User: The target is the putative Se/S carrier protein-like domain-containing protein from Eubacteriales.

Target sequence: MPEYVVLFYTHSGAIKFDRKAKKKGCRAELMPVPRKLSSNCGVSAKIQLDGSIHELIDDEIEKIYLICEKEYQLTYSHE

Starting nanobody, numbered sequentially rather than by an antibody scheme: QVQLQESGGGLVQPGGSLRLSCAASGTKYAFLYVGWYRQAPGKERELVASIYSNGRTKYAESVEGRFTISRDNVKNTLYLQMNSLKPEDTAMYYCRDFIYGSWGQGTQVTVSS

Modelled complex:
Amino acid sequence: MPEYVVLFYTHSGAIKFDRKAKKKGCRAELMPVPRKLSSNCGVSAKIQLDGSIHELIDDEIEKIYLICEKEYQLTYSHE
Amino acid sequence: QVQLQESGGGLVQPGGSLRLSCAASGTKYAFLYVGWYRQAPGKERELVASIYSNGRTKYAESVEGRFTISRDNVKNTLYLQMNSLKPEDTAMYYCRDFIYGSWGQGTQVTVSS
Repeated sequence: MPEYVVLFYTHSGAIKFDRKAKKKGCRAELMPVPRKLSSNCGVSAKIQLDGSIHELIDDEIEKIYLICEKEYQLTYSHE
Repeated sequence: QVQLQESGGGLVQPGGSLRLSCAASGTKYAFLYVGWYRQAPGKERELVASIYSNGRTKYAESVEGRFTISRDNVKNTLYLQMNSLKPEDTAMYYCRDFIYGSWGQGTQVTVSS
């Protein structure tokens, strides 16, 4: 089951994502943005789901990375 | 979107071999994490094998040692080499892109004496 890190423009975007994930039967873990992914402080969400991560995208999401062991691969980036 | 097209299925005797292919086309970030599922009549679809773009693989216990998943990142093609086939391997085999949640239409594998 694939696992992702989701980056947000705002903290409220992260809270919105957490509620949306719960409605879809998924569990998100809110956490600080991993240093490897941004030099800026912020909130991110780690989520594991079997299905399209793209169905969870909204305007508050900046980027989504696939986690492969300890590496990150970009899967979505907002313009 | 990602489009997936399986091929290589067929009828084979027990102990035989088949190689499945899945051609992928789609947008940026397609083909990062892909795999094979199978579904026998009256059963749930099950994961057979998966592979990341960096080559890391996972296998179902029932096929480990007999099946080998591989990929060609230049051609965006996923393969499943199936050796030592058994009647219980009979199923419709599906290619999946995990990021987009996309499925191919499937290719039938029948193992019968």

Advisor: All the structures and binding outcomes discussed here are computed, and none has been measured.

User: What does Y52F do in the binder's CDR2?

Advisor: It comes out far behind the starting design in the prediction, so Y52 stays. The tyrosine rests against the target's L66 and C68, whereas the mutant has no reliable pose. Phenylalanine lacks only the hydroxyl, which suggests that this group matters, though the contacts don't show why.

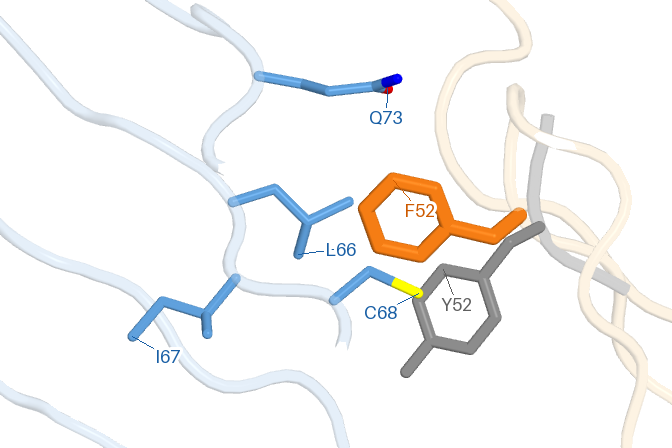
Y52F near the target's L66, C68 and Q73, with the old side chain gray, the new one orange and target residues blue. The close-ups each come from a single predicted structure, whose polar contacts are dashed; the text counts only contacts that most of the models share.

User: How about Y29F+I99R, in CDR1 and CDR3?

Advisor: The pair falls far behind in the prediction and is dropped. The binder's Y29 lies along the target's L74, T75 and Y76, and its I99 sits against Y4, L66 and T75. The mutant cannot be placed with confidence. Arginine may suit that largely nonpolar patch poorly, but either mutation could be responsible.

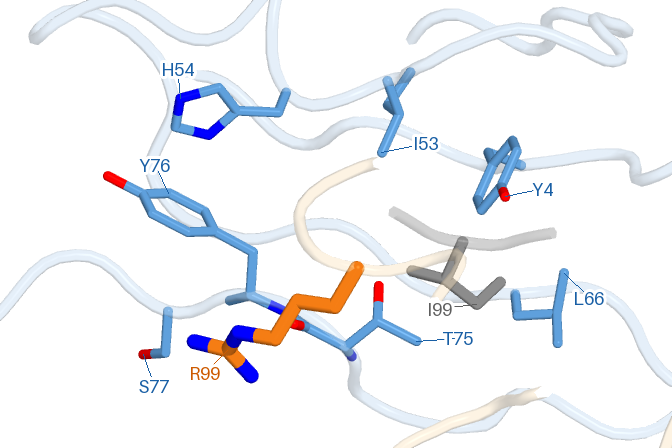
I99R with the target's Y4, H54, L66 and T75.

User: And S53F, in CDR2?

Advisor: This design comes out ahead in the prediction and becomes the parent. Serine hydrogen-bonds to the target's Q73, while phenylalanine spreads across L66, C68, E71, Y72 and Q73. The binder's L32 also reaches Q73 and its N54 settles against C68 and E71, although Y29 leaves the target's Y76. Covering these strands with a broad ring seems to be worth more than the lost hydrogen bond.

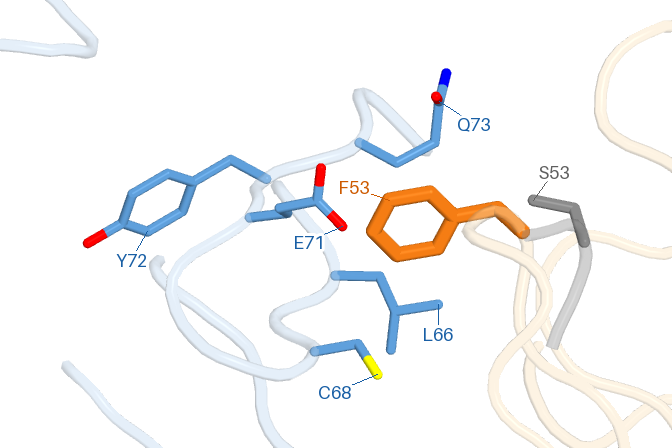
S53F with the target's L66, C68, E71, Y72 and Q73.

User: What happens with F53V+N54Q?

Advisor: The prediction puts it far behind the parent, which is kept. Besides the broad contact made by F53, the parent has N54 hydrogen-bonding to the target's C68 backbone and to E71. No convincing pose emerges for the mutant. Valine may cover too little, and the longer glutamine may misplace its amide, but their effects can't be separated.

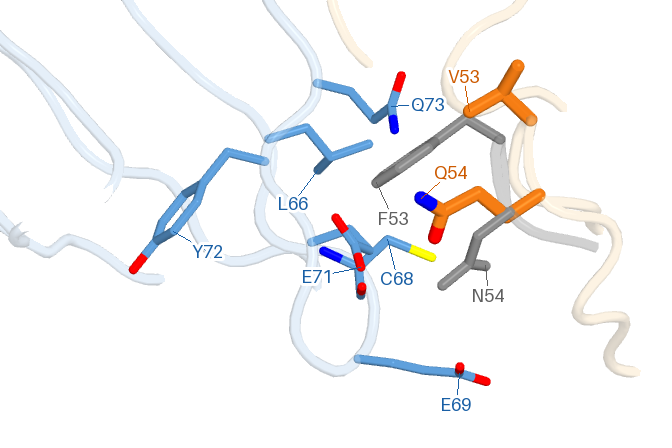
F53V+N54Q with the target's C68, E71 and Q73.

User: What about R96D+Y100Q, in CDR3?

Advisor: It comes out far behind in the prediction, with no dependable pose, and is set aside. In the parent, R96 forms a salt bridge with the target's D50, and Y100 leans on the target's H54. Aspartate would bring like charges together, and glutamine removes an aromatic ring. Either could be costly.

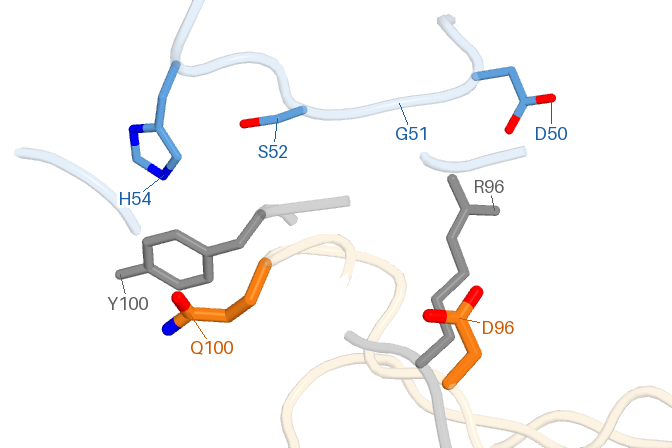
R96D+Y100Q with the target's D50, S52 and H54.

User: How does R56N+G101R fare?

Advisor: The parent stays, as this design lands far behind in the prediction. The binder's R56 lies against the target's C68 and forms a salt bridge with E69, while G101 only grazes the target's S52. Asparagine gives up that charge pairing, and arginine adds bulk where there was no side chain. With the pose uncertain, both are suspects.

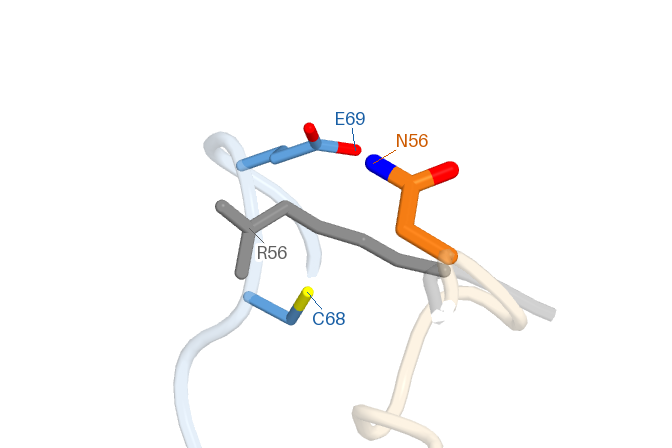
R56N, laid onto the parent's pose, with the target's C68 and E69.

User: What does Y29L do?

Advisor: It comes out about level in the prediction and is not carried forward. Leucine makes no lasting contact in place of tyrosine's with the target's L74 and T75. The binder's F31 picks up the target's Q73, while L32 loses Q73 and T75, and I99 loses Y4. The ring at position 29 therefore looks dispensable.

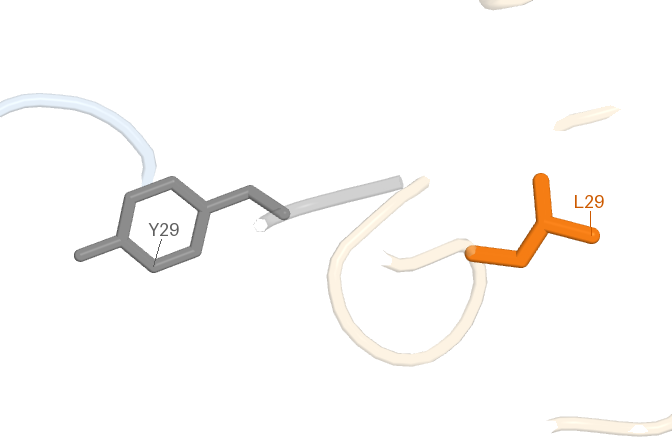
Y29L, with the parent laid onto the new pose and no target residue close enough to draw.

User: And N54E+Y100S?

Advisor: In the prediction it trails far behind, so neither mutation is kept. There is no trustworthy pose to inspect. Glutamate can't donate hydrogen bonds as the binder's N54 does, and it would put a negative charge near the target's E69 and E71. Serine also removes the ring that meets the target's H54, so the cause is ambiguous.

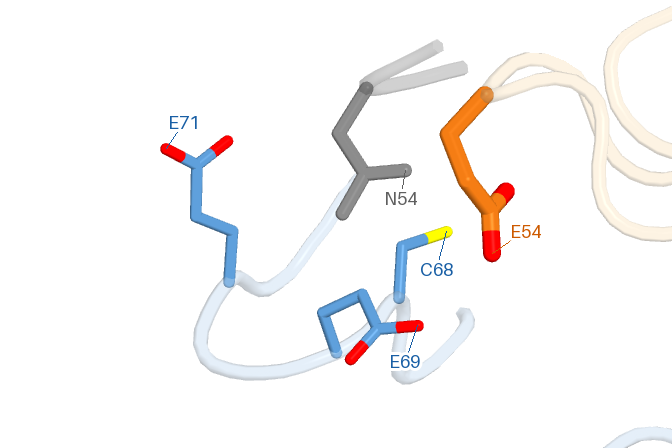
N54E with the target's C68, E69 and E71.

User: What about N54Y alone?

Advisor: It comes out far behind in the prediction, and asparagine stays. The small amide hydrogen-bonds to the target's C68 backbone and to E71, whereas the tyrosine design finds no clear placement. This single mutation points to position 54 itself, where a large ring probably can't reproduce that close polar fit.

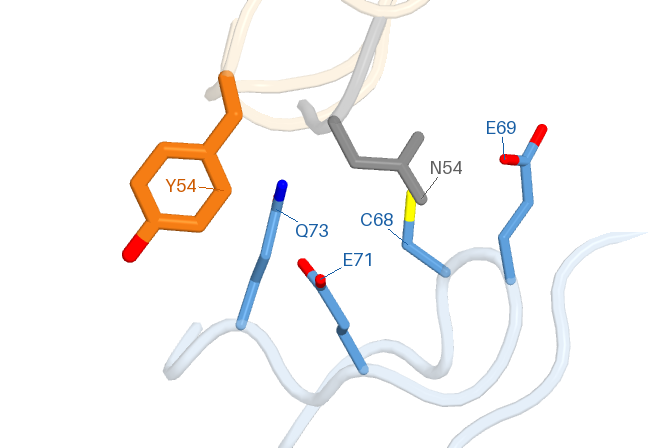
N54Y with the target's C68, E69, E71 and Q73.

User: How does L32Q do, in CDR1?

Advisor: The prediction has it roughly even with the parent, which remains in place. Glutamine keeps leucine's contact with the target's Q73 and T75 and adds hydrogen bonds to T75 and the L74 backbone. Those bonds may only repay the cost of taking a polar group out of water.

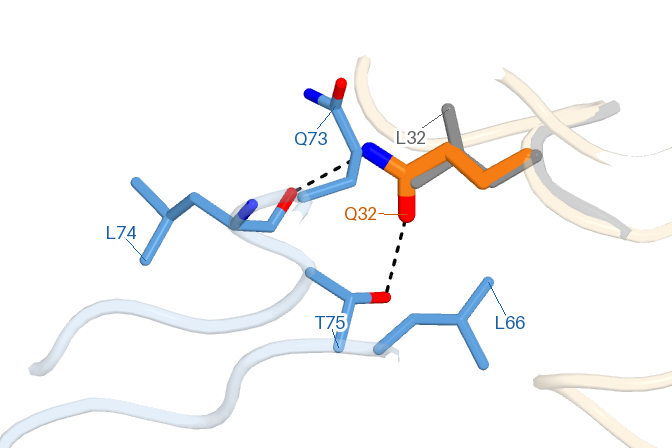
L32Q with the target's Q73, L74 and T75.

User: And Y33N, next door?

Advisor: That design comes out behind in the prediction and is dropped. Tyrosine rests on the target's P2, while asparagine instead touches L66 and hydrogen-bonds to Q73. Elsewhere, the binder's Y37 gains a hydrogen bond to the target's D50, and the F98 backbone gains one to Y4. However, the binder's Y29 loses L74 and T75, and L32 loses Q73. The new polar bonds apparently don't make up for the lost packing.

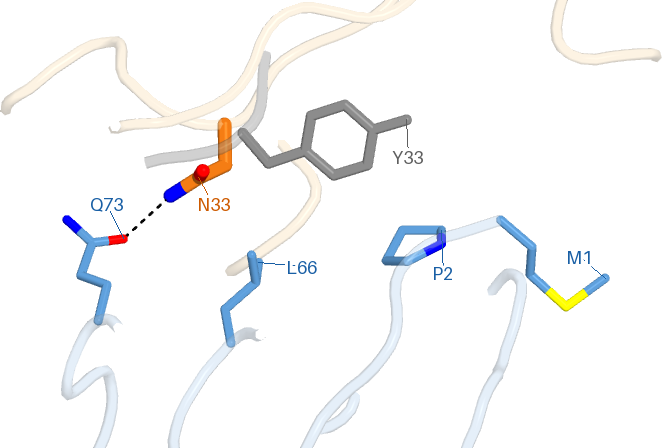
Y33N with the target's P2, L66 and Q73.

User: What comes of Y33R+Y100L?

Advisor: It ends up far behind in the prediction, without a credible pose, and the parent is retained. The binder loses the rings that meet the target's P2 and H54. Flat aromatic faces often suit proline and histidine, and arginine and leucine may be poor substitutes, though neither is tested alone.

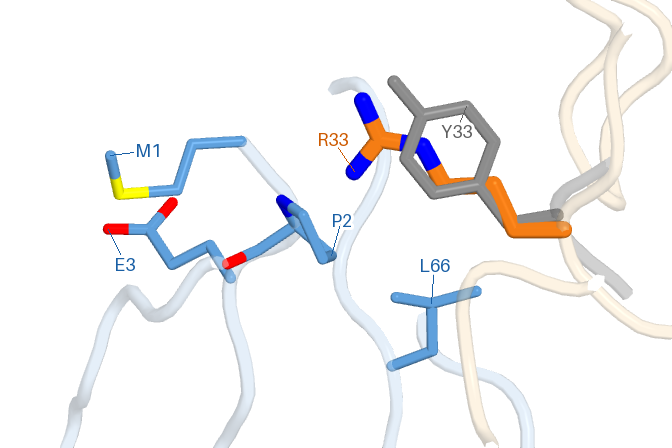
Y33R, laid onto the parent's pose, with the target's M1, P2 and E3.

User: What about Y29S+F53S?

Advisor: This pair comes out behind in the prediction and is not kept. The binder's S29 has no stable contact, and S53 trades the ring's broad coverage for its original hydrogen bond to the target's Q73. The binder's N54 no longer nestles against C68 and E71, though Y33 gains L66. Undoing S53F is the likelier cause, since position 29 tolerates losing its ring in Y29L.

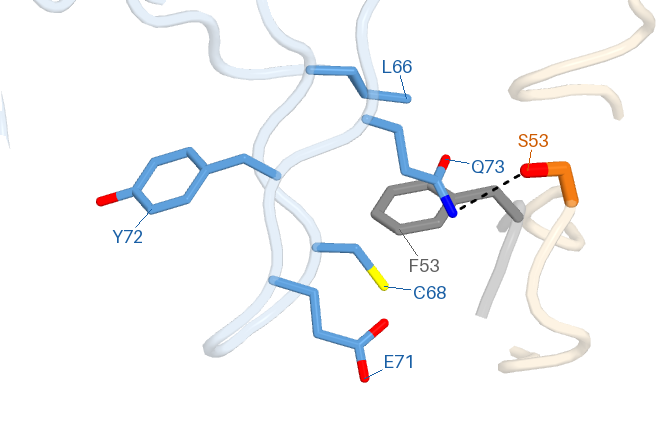
F53S with the target's L66, C68, E71, Y72 and Q73.

User: And Y52Q+F53M?

Advisor: The prediction leaves it far behind, so both rings stay. In the parent they share the target's L66 and C68, and with flexible side chains in their place the pose is unresolved. That fits an aromatic preference here, although Y52F shows that a change at position 52 alone can cause a drop this large.

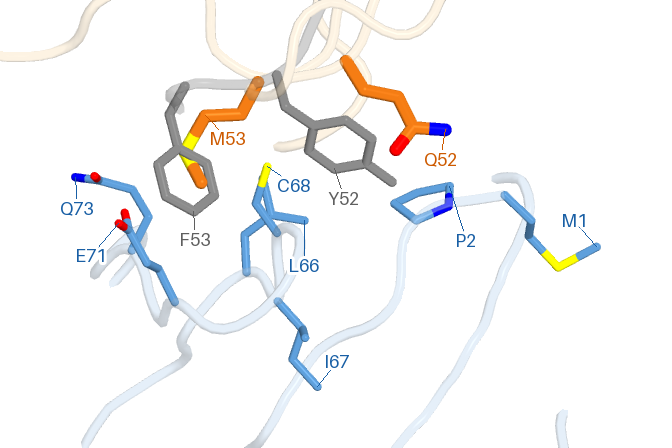
Y52Q+F53M with the target's L66, C68, E71 and Q73.

User: What does N54F do?

Advisor: It comes out far behind in the prediction and is discarded. As with tyrosine, the binder has no well-defined pose. Phenylalanine is bulky and cannot replace asparagine's hydrogen bonds to the target's C68 backbone and E71, which strengthens the case for a small polar side chain.

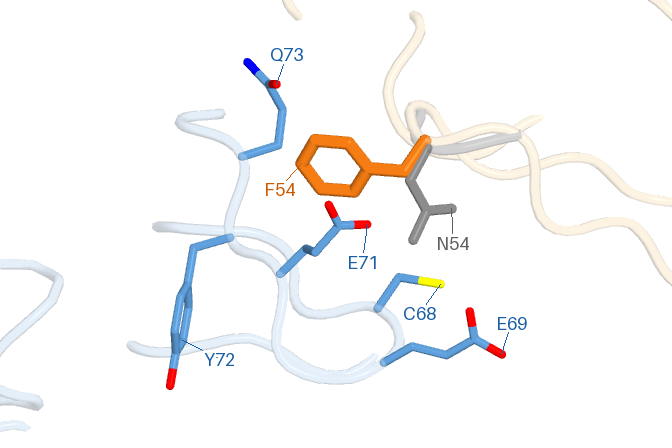
N54F, laid onto the parent's pose, with the target's C68, E69 and E71.

User: How about L32H+R56K?

Advisor: Together they come out ahead in the prediction, giving a new parent. Histidine sits against the target's Q73 and T75, as leucine does. Lysine keeps arginine's contact with C68 and its salt bridge with E69. The unchanged partners don't explain the gain, and neither mutation can be credited alone.

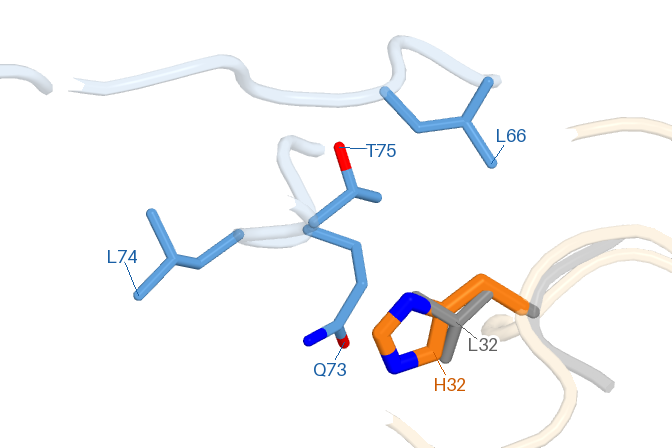
L32H with the target's Q73, L74 and T75.

User: And I99E+Y100W, in CDR3?

Advisor: The design comes out ahead of the parent in the prediction, and both mutations are kept. Glutamate gives up isoleucine's contacts with the target's Y4 and L66, but lies against H54 and T75 and hydrogen-bonds to H54. The backbone hydrogen bond between binder position 99 and the target's I53 persists. Tryptophan rests on the target's H54, as tyrosine does. A polar partner and a larger ring may both suit that histidine, but their shares are unknown.

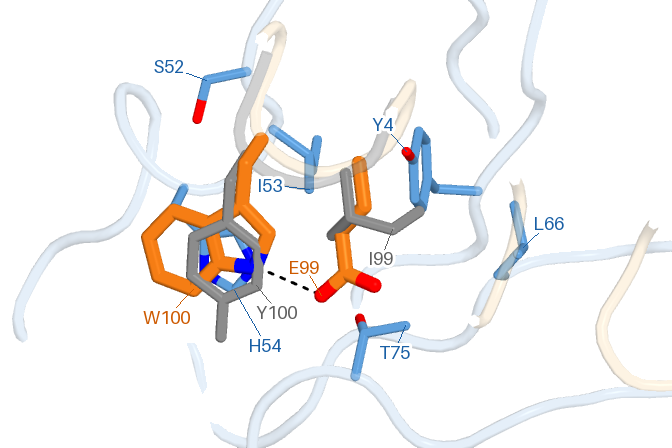
I99E+Y100W with the target's Y4, I53, H54, L66 and T75.

User: Which design is best overall?

Advisor: The one carrying L32H+S53F+R56K+I99E+Y100W. It comes out far ahead of the starting nanobody in the prediction, with moderate confidence in its modelled interface.

Final sequence: QVQLQESGGGLVQPGGSLRLSCAASGTKYAFHYVGWYRQAPGKERELVASIYFNGKTKYAESVEGRFTISRDNVKNTLYLQMNSLKPEDTAMYYCRDFEWGSWGQGTQVTVSS

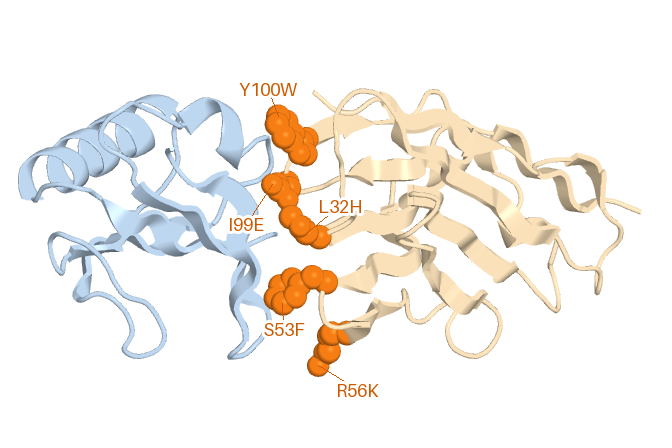
The final complex, with the target pale blue, the binder pale orange and side chains that differ from the start as orange spheres.

User: What does this target want from a binder?

Advisor: The predictions favor a CDR2 that covers the target's strands around L66, C68 and Q73. That means tyrosine at binder position 52 and phenylalanine at 53, the only gain traced to a single mutation. Beside them, they favor asparagine at 54 for hydrogen bonding to the target's E71, and a positive charge at 56 facing E69.

In CDR3, the favored design pairs R96 with the target's D50 and sets E99 and an aromatic residue at 100 against the target's H54, though evidence for these choices comes from paired mutations. The binder's Y33 and F98 cover the target's P2. CDR1 is otherwise more forgiving: position 32 accepts leucine, glutamine or histidine, and 29 can do without its ring.

The predictions argue against rings at binder position 54, removing the Y52 hydroxyl, and trading aromatic packing at 33 or 53 for small polar side chains. More tentatively, they disfavor losing either salt bridge or placing negative charges beside the target's D50, E69 and E71.